# Side-chain substitutions in a minibinder against an IraD/Gp25-like protein

The target is an IraD/Gp25-like domain-containing protein from Hyphomicrobiales: MTVSSSGVDAITGQGLEGWPHVEQSIGKILTTRIGSRVMRRDFGSDIPLLIDAPMNDRVVLAVFVAAAIAIDRWEPRFALRSVAIADAGPSGSIVLALSGTYYPRGHLGDFSIEEDARTRVMVRQ

The starting design is a 75-residue minibinder: SIMVEILREVLEILLEEGDLPPEEEEMLEEFYEEFAEEGEEEGIDLESPEVDDALLALFLRVWFRVKRRAEARRQ

Predicted structure:
């Protein structure tokens, strides 16, 4: 568990700007439809498109795979270990509960420091 | 196996297969082979389209290992 500006569960040895910035990055990656940004048209994920359809096992698998690929491509400081879908209601809001390994220096290719980390992302249609 | 075929279909859509560089196509074939082999070794039911935690864990483990190995070869 990382330290945030709104609360403290445990001391991770990392500053708030480190993990909170990665959390924000993950959120942007998973909720931005590919092709929607003017300057970075390949940025984002296919998750917003995938959740337009009713959830079944194939769509669930596609969502998990899309999340893993997008995070691997755009956020080297986080390696996804598991994903759970907490809500797939008819309003089109889905909460993805992500857990994995945080690498504070992963953007530099340095994976020697690692921490367990979790975050939740709400994806709207 | 059913699960491997579903994964091929999903990855073809997500990665827009057909425009991939040859090295990424090789990586994907390594992934499919290792995913199937390790799934069978661990007793994961690859003949079911059902997705569970064990299947997802297998996917993530094999995917990241194969990706990192491919990246190391380019460097």
């Amino acid at each position: 568990m990382t330290v945030s500006s709104s609360g403290v569960d445990a001391i991770t040895g990392q500053g708030l700007e480190g993990w909170p910035h990665v959390e924000q990055s993950i959120g942007k990656i998973l909720t931005t439809r590919i092709g929607s940004r003017v300057m970075r048209r390949d940025f984002g994920s296919d998750i917003p498109l995938l959740i337009d359809a009713p959830m079944n096992d194939r769509v669930v698998l596609a969502v998990f795979v899309a999340a893993a690929i997008a995070i691997d491509r755009w956020e080297p400081r986080f390696a996804l270990r598991s994903v759970a879908i907490a809500d797939a209601g008819p309003s089109g809001s889905i909460v993805l509960a992500l857990s994995g390994t945080y690498y504070p220096r992963g953007h530099l290719g340095d994976f020697s420091i690692e921490e367990d980390a979790r975050t939740r992302v709400m994806v709207r249609q | 196996s059913i699960m491997v075929e579903i994964l091929r279909e999903v990855l073809e859509i997500l990665l827009e297969e057909g425009d991939l560089p040859p090295e990424e196509e090789e990586m994907l074939e390594e992934f499919y082979e290792e995913f199937a082999e390790e799934g069978e070794e661990e007793g994961i039911d690859l003949e079911s389209p059902e997705v569970d935690d064990a299947l997802l864990a297998l996917f993530l483990r094999v995917w990241f290992r194969v990706k990192r190995r491919a990246e190391a070869r380019r460097q």

The site centres on a largely hydrophobic helical surface of the target, formed by L61, A62, F64, V65, A66 and I69. The binder covers it with L7, V10, L11 and L14 from helix 1 and L56, F59 and W63 from helix 3. Salt bridges flank this patch, joining binder E9 to target R58 and binder K67 to target D72.

Every structure and outcome here comes from computational prediction, with nothing measured in the laboratory. Each round modifies the best design so far and is compared with it.

## Round 1: F59->M

F59->M, in helix 3, is predicted to weaken binding greatly. The phenylalanine rests against target V65, whereas the methionine variant cannot be placed reliably on the target. A flexible chain may be a poor replacement for the broad, rigid ring, and F59 stays.

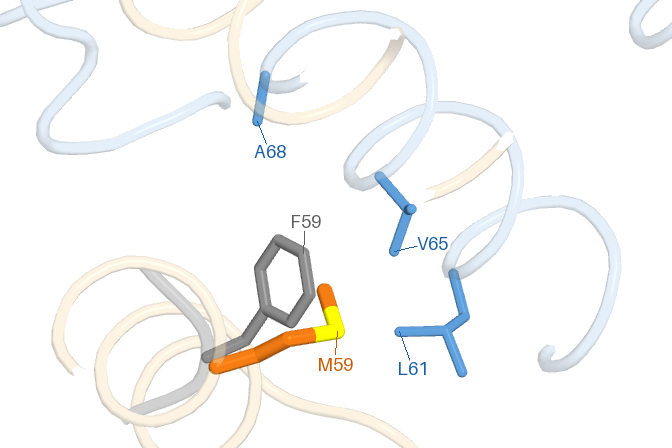
F59->M laid onto the earlier pose, with the old side chain in gray, the new one in orange, and target L61, V65 and A68 in blue. Each close-up shows one of several predicted models, with close polar atoms joined by dashes; only those that persist from model to model count as bonds in the text.

## Round 2: D19->I

With the loop substitution D19->I, the modelled interaction gets much stronger. The aspartate has no stable partner, while isoleucine meets target I34 and its backbone hydrogen-bonds to target R73. The pose also shifts: binder I6 moves from target R58 to L50, and binder V10 reaches target F43. The gain plausibly reflects both the new hydrophobic contact and this reseating. I19 is carried forward.

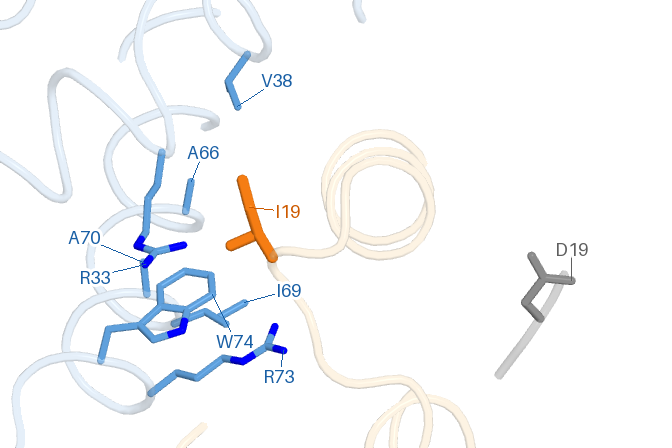
D19->I near target V38, I69, R73 and W74, with the old binder laid onto the new pose.

## Round 3: L14->Y

L14->Y, in helix 1, underperforms in silico. Tyrosine keeps leucine's contacts with target V65 and A66, adding I69 and a hydrogen bond to the A62 backbone. However, binder V10 loses target F43, and binder E17 approaches the like-charged target D46. The larger ring appears to displace its helix, and leucine is retained.

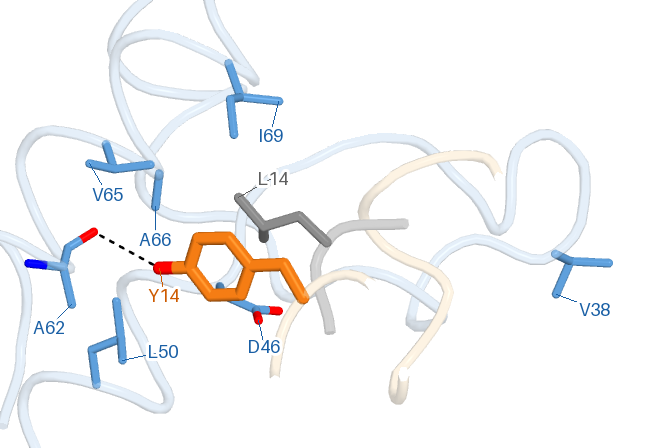
L14->Y beside target D46, A62, V65, A66 and I69.

## Round 4: I2->Q

I2->Q leaves predicted binding about the same. Isoleucine, at the start of helix 1, touches target L49, while glutamine finds no lasting contact. This peripheral packing seems dispensable, and the substitution is not adopted.

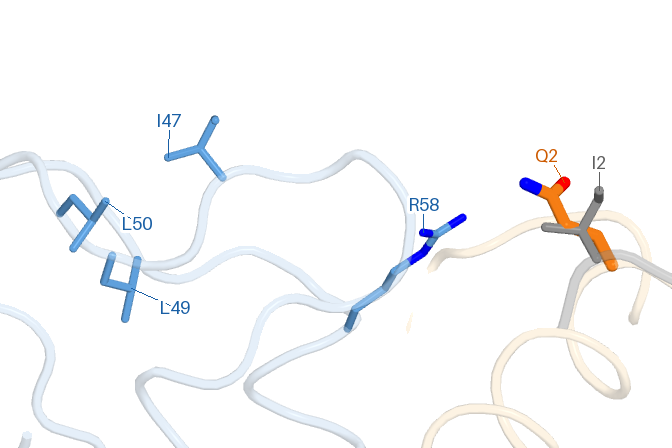
I2->Q with target I47, L49, L50 and R58.

## Round 5: E50->K and F64->K

Together, E50->K in a loop and F64->K in helix 3 make little difference in silico. Either residue at binder position 50 only grazes target D57. Binder F64 lies against target A68 and D72, contacts that lysine gives up without forming a steady salt bridge. The two effects could be small or could cancel, and the pair is set aside.

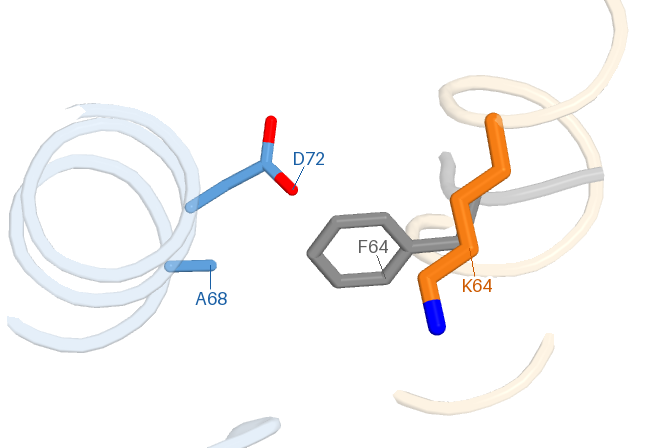
Binder F64->K beside target A68 and D72.

## Round 6: L14->I and L60->Y

Combining L14->I with L60->Y gives a far poorer predicted binder. Beforehand, binder L14 covers target V65 and A66, and L60 in helix 3 sits between target F64 and the strand residues L80, R81 and S82. The variant has no dependable docked structure. Altered branching at 14 or added bulk at 60 could be responsible, and both leucines remain.

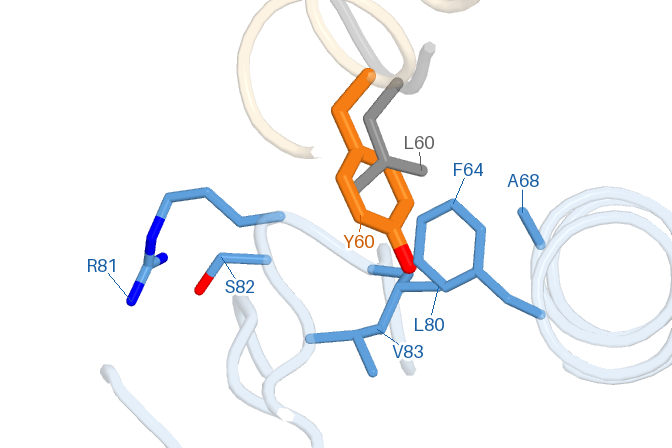
L60->Y laid onto the earlier pose, near target F64, L80, R81 and S82.

## Round 7: P21->D

The modelled interaction is essentially unchanged by P21->D. The loop proline leans on target R73, and aspartate replaces that packing with a salt bridge. Binder E24 also pairs with the arginine, but binder G18 loses its backbone hydrogen bond to it. These gains and losses may balance, and P21 is kept.

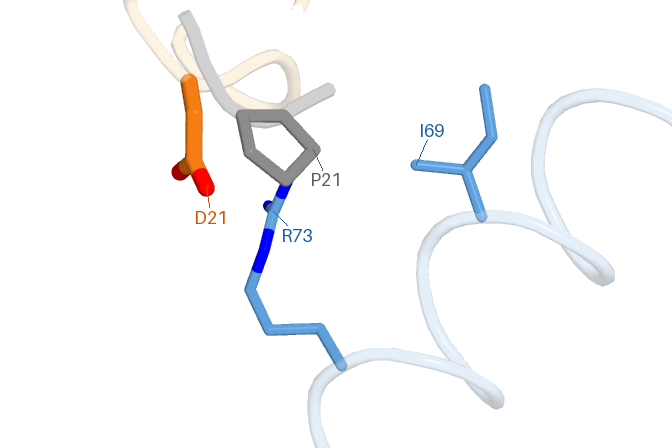
P21->D with target I69 and R73.

## Round 8: L14->N

L14->N is predicted to weaken binding sharply. Leucine's packing against target V65 and A66 disappears, and asparagine only brushes I69. The pose shifts, bringing binder E17 close to target D46. A short polar amide probably cannot fill this nonpolar site or repay the cost of shedding water, so it is rejected.

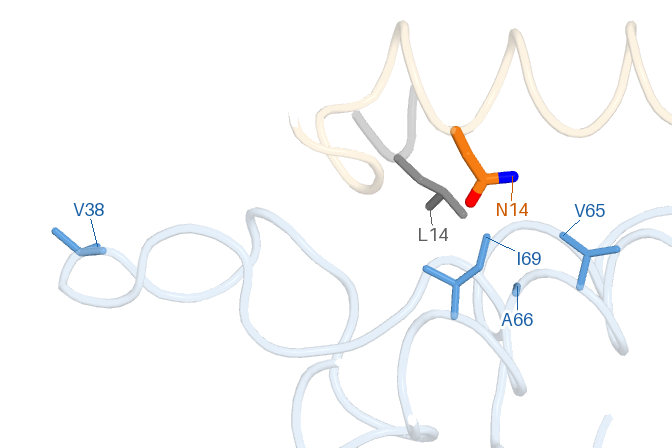
L14->N among target V38, V65, A66 and I69.

## Round 9: V10->I and A57->N

The variant carrying V10->I and A57->N outperforms the best design so far in silico. In helix 1, the larger isoleucine keeps valine's contacts with target F43, A62 and V65 and adds L61. In helix 3, where alanine has no regular partner, asparagine meets target S82 and hydrogen-bonds to the V83 backbone. Binder D53 also gains a hydrogen bond to the backbone of target I85. Fuller packing, polar attachment to the strand, or both may account for the gain. Both substitutions are carried forward.

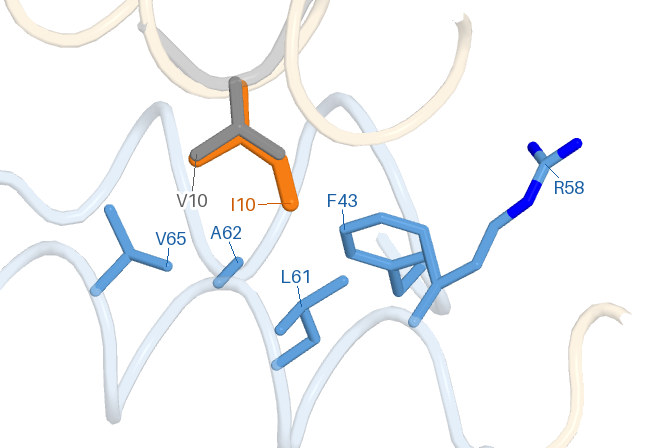
V10->I with target F43, L61, A62 and V65.

## Round 10: L7->V

The modelled interaction gets weaker with L7->V in helix 1. Leucine sits against target L61, which the shorter valine scarcely reaches. Side-chain length seems to matter here, and valine's lower helix propensity may add to the cost. L7 stays.

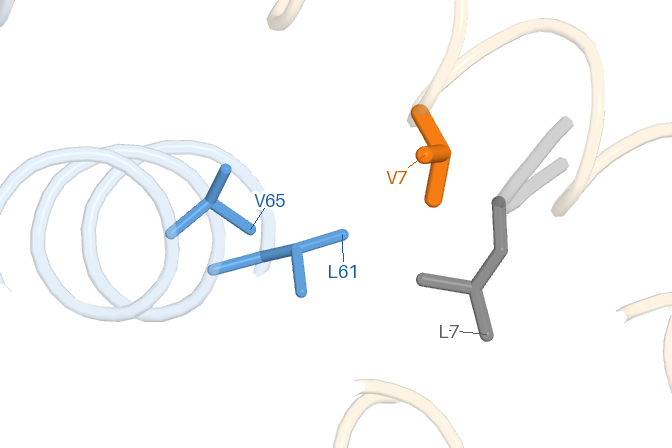
L7->V opposite target L61 and V65.

## Round 11: V51->R

V51->R yields a poorer predicted binder. The loop valine contacts target D57 and hydrogen-bonds to it through the backbone. Arginine forms a salt bridge with D57 and reaches target V60 and I85, but the backbone bond is lost. An exposed ion pair may be worth less than the original loop geometry, and valine is retained.

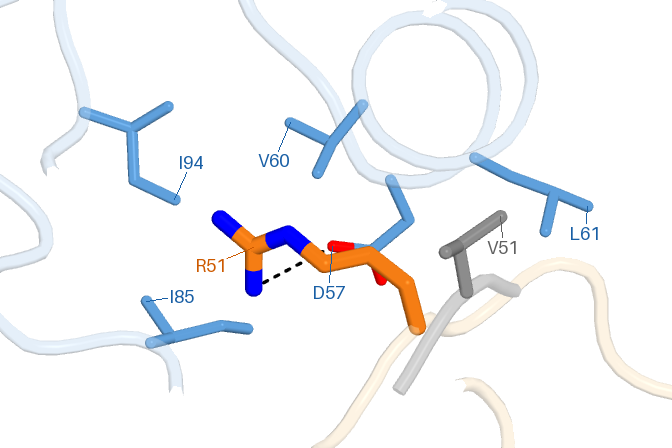
V51->R near target D57, V60, L61 and I85.

## Round 12: L60->M

L60->M is predicted to weaken binding. Leucine spans target F64, L80 and S82, whereas methionine holds only F64. Binder D53 and L56 also lose contacts along target V83 to I85, suggesting that leucine's branched shape helps seat helix 3 against the strand. Methionine is not adopted.

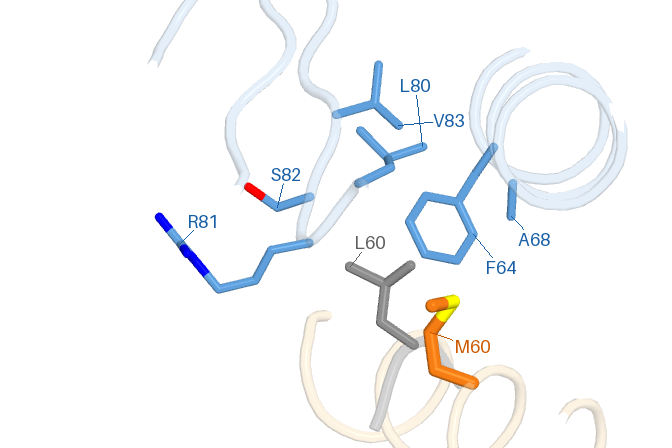
L60->M with target F64, L80, S82 and V83.

## Round 13: D53->Y and L60->Q

D53->Y and L60->Q, both in helix 3, together underperform by a wide margin in silico. Tyrosine loses aspartate's contact with target A84 and its hydrogen bond to the I85 backbone. Glutamine trades leucine's packing for a hydrogen bond to the backbone of target L80. Binder L56 and N57 lose strand contacts too. This edge of the interface apparently loosens, although neither substitution can be singled out, and both are dropped.

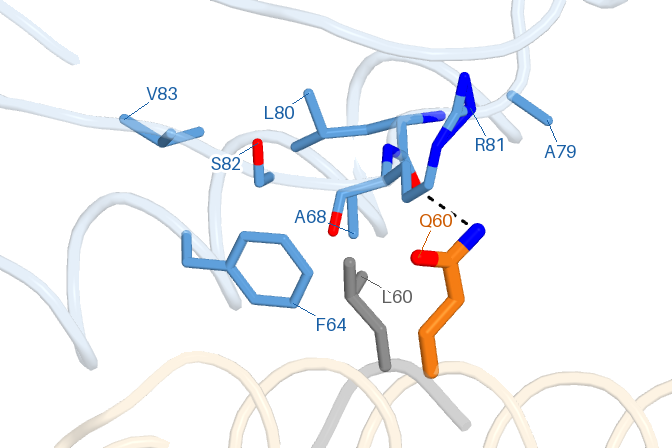
L60->Q beside target F64, L80, R81 and S82.

## Round 14: L14->V

With L14->V, the modelled interaction gets far weaker. Leucine reaches target V65 and A66, but the valine variant has no trustworthy placement from which to read contacts. Taken with the tyrosine and asparagine results, this suggests that the site needs leucine's size and shape as well as its hydrophobicity. L14 remains.

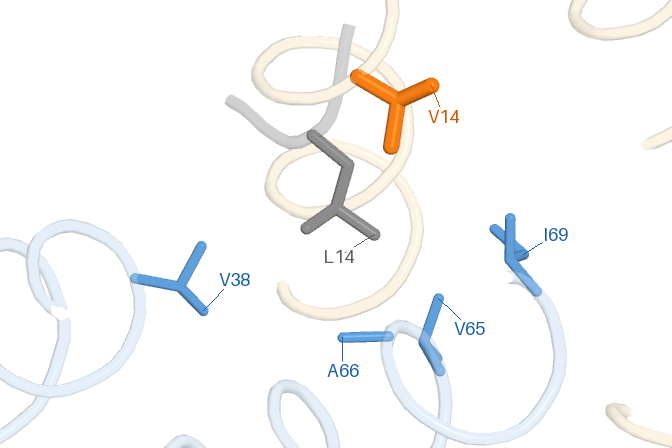
L14->V laid onto the earlier pose, with target V38, V65, A66 and I69.

## Round 15: G18->Y

G18->Y performs about as well in silico as the best design so far. The loop glycine hydrogen-bonds to target R73 through its backbone, while tyrosine lies against that arginine instead. Neighbouring binder I19 loses target I34, which may help offset the new packing. Glycine is kept.

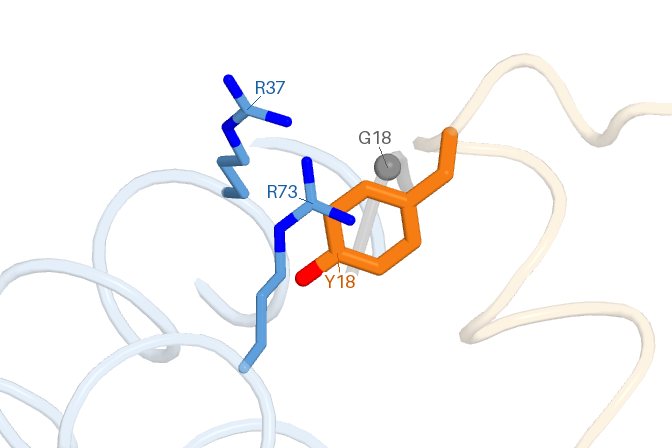
G18->Y near target R37 and R73, with the old binder laid onto the new pose.

## Round 16: L60->F

L60->F makes a poorer predicted binder. Like methionine, phenylalanine keeps target F64 but loses L80 and S82, and binder D53 again parts from target A84 and I85. Hydrophobic bulk seems unable to replace a close fit between target helix and strand, so leucine stays.

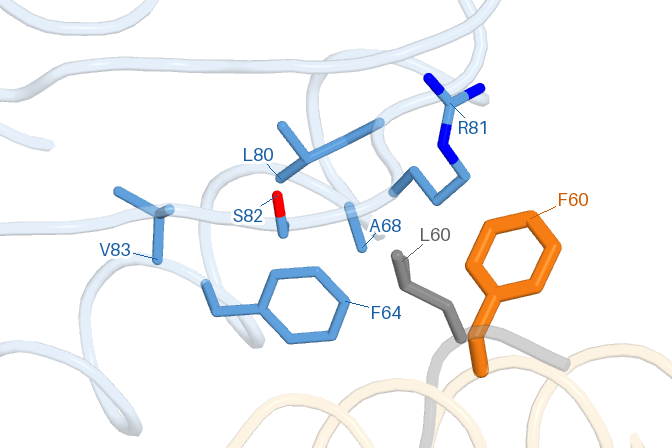
L60->F among target F64, A68, L80 and S82.

## Round 17: E50->K

On its own, E50->K is predicted to strengthen binding. Both side chains merely skim target D57, and although binder E9 gains contact with target I47, the contacts offer no clear explanation. Reversing a negative charge near D57 may improve the electrostatics. F64->K could have masked this benefit in round 5, though the background differs. K50 is carried forward.

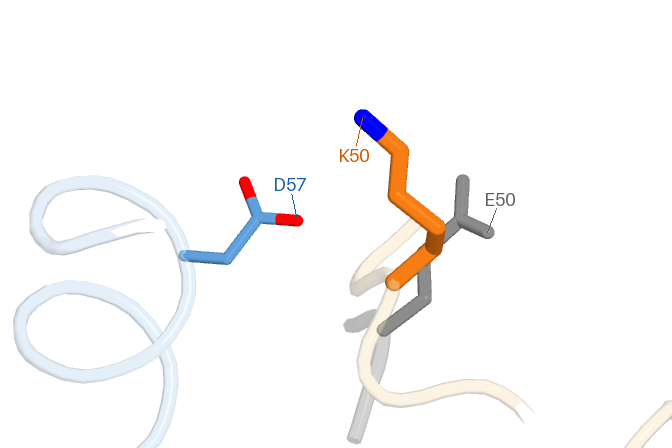
E50->K beside target D57.

## Round 18: E9->S

Predicted binding holds roughly level with E9->S in helix 1. Glutamate lies along target I47, whereas the small serine makes only glancing contact with G44. Binder E17 and I19 also lose contacts with target R37 and I34, respectively. None of these contacts appears essential here, and the design keeps E9.

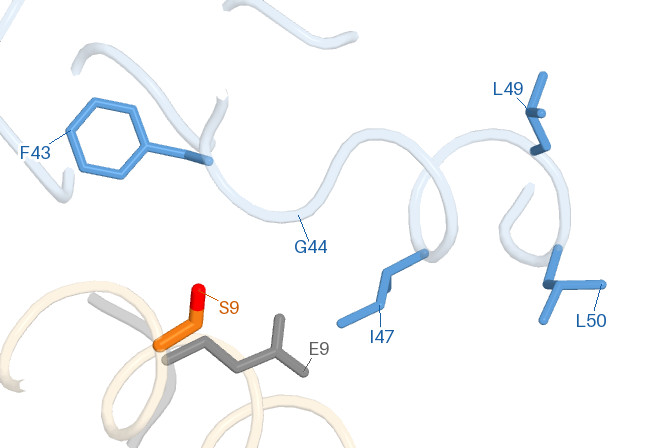
E9->S with target F43, G44 and I47.

## The design with V10->I, D19->I, E50->K and A57->N

The best design overall comes from round 17: SIMVEILREILEILLEEGILPPEEEEMLEEFYEEFAEEGEEEGIDLESPKVDDALLNLFLRVWFRVKRRAEARRQ

It is a far better predicted binder than the start, and its interface is modelled with confidence.

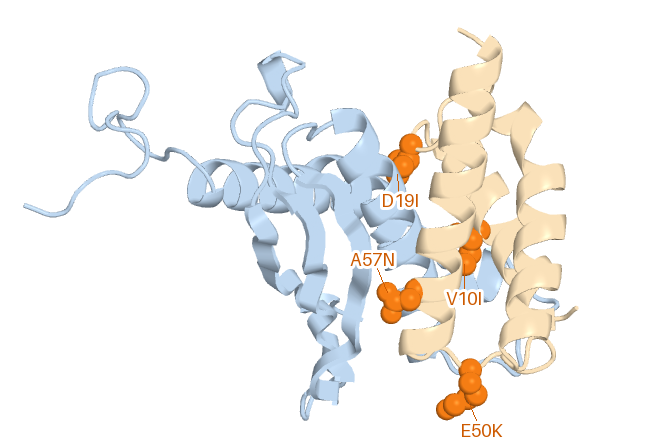
The final complex, with the target in pale blue, the binder in pale orange and the side chains that differ from the start as orange spheres.

## What the predictions favor

The predictions favor a closely fitted hydrophobic core over the target helix from L61 to I69, supplied by binder L7, I10, L14, L56, F59, L60 and W63. Leucine is preferred to every alternative tried at positions 7, 14 and 60, and phenylalanine to methionine at 59.

Around this core, they favor isoleucine over aspartate at binder position 19, near target I34 and R73, and lysine over glutamate at 50, near target D57. Binder D53 and N57 offer short polar side chains to the backbone of the target strand, although these positions, like 10, are changed only in pairs. Binder positions 2, 9, 18 and 21 tolerate the substitutions tried.

The models argue against shortening or enlarging the core leucines, making them polar, or replacing binder V51 with arginine. An added hydrogen bond or salt bridge is not enough in itself: against this target, it seems to bring little predicted benefit when existing packing or backbone bonds are lost in exchange.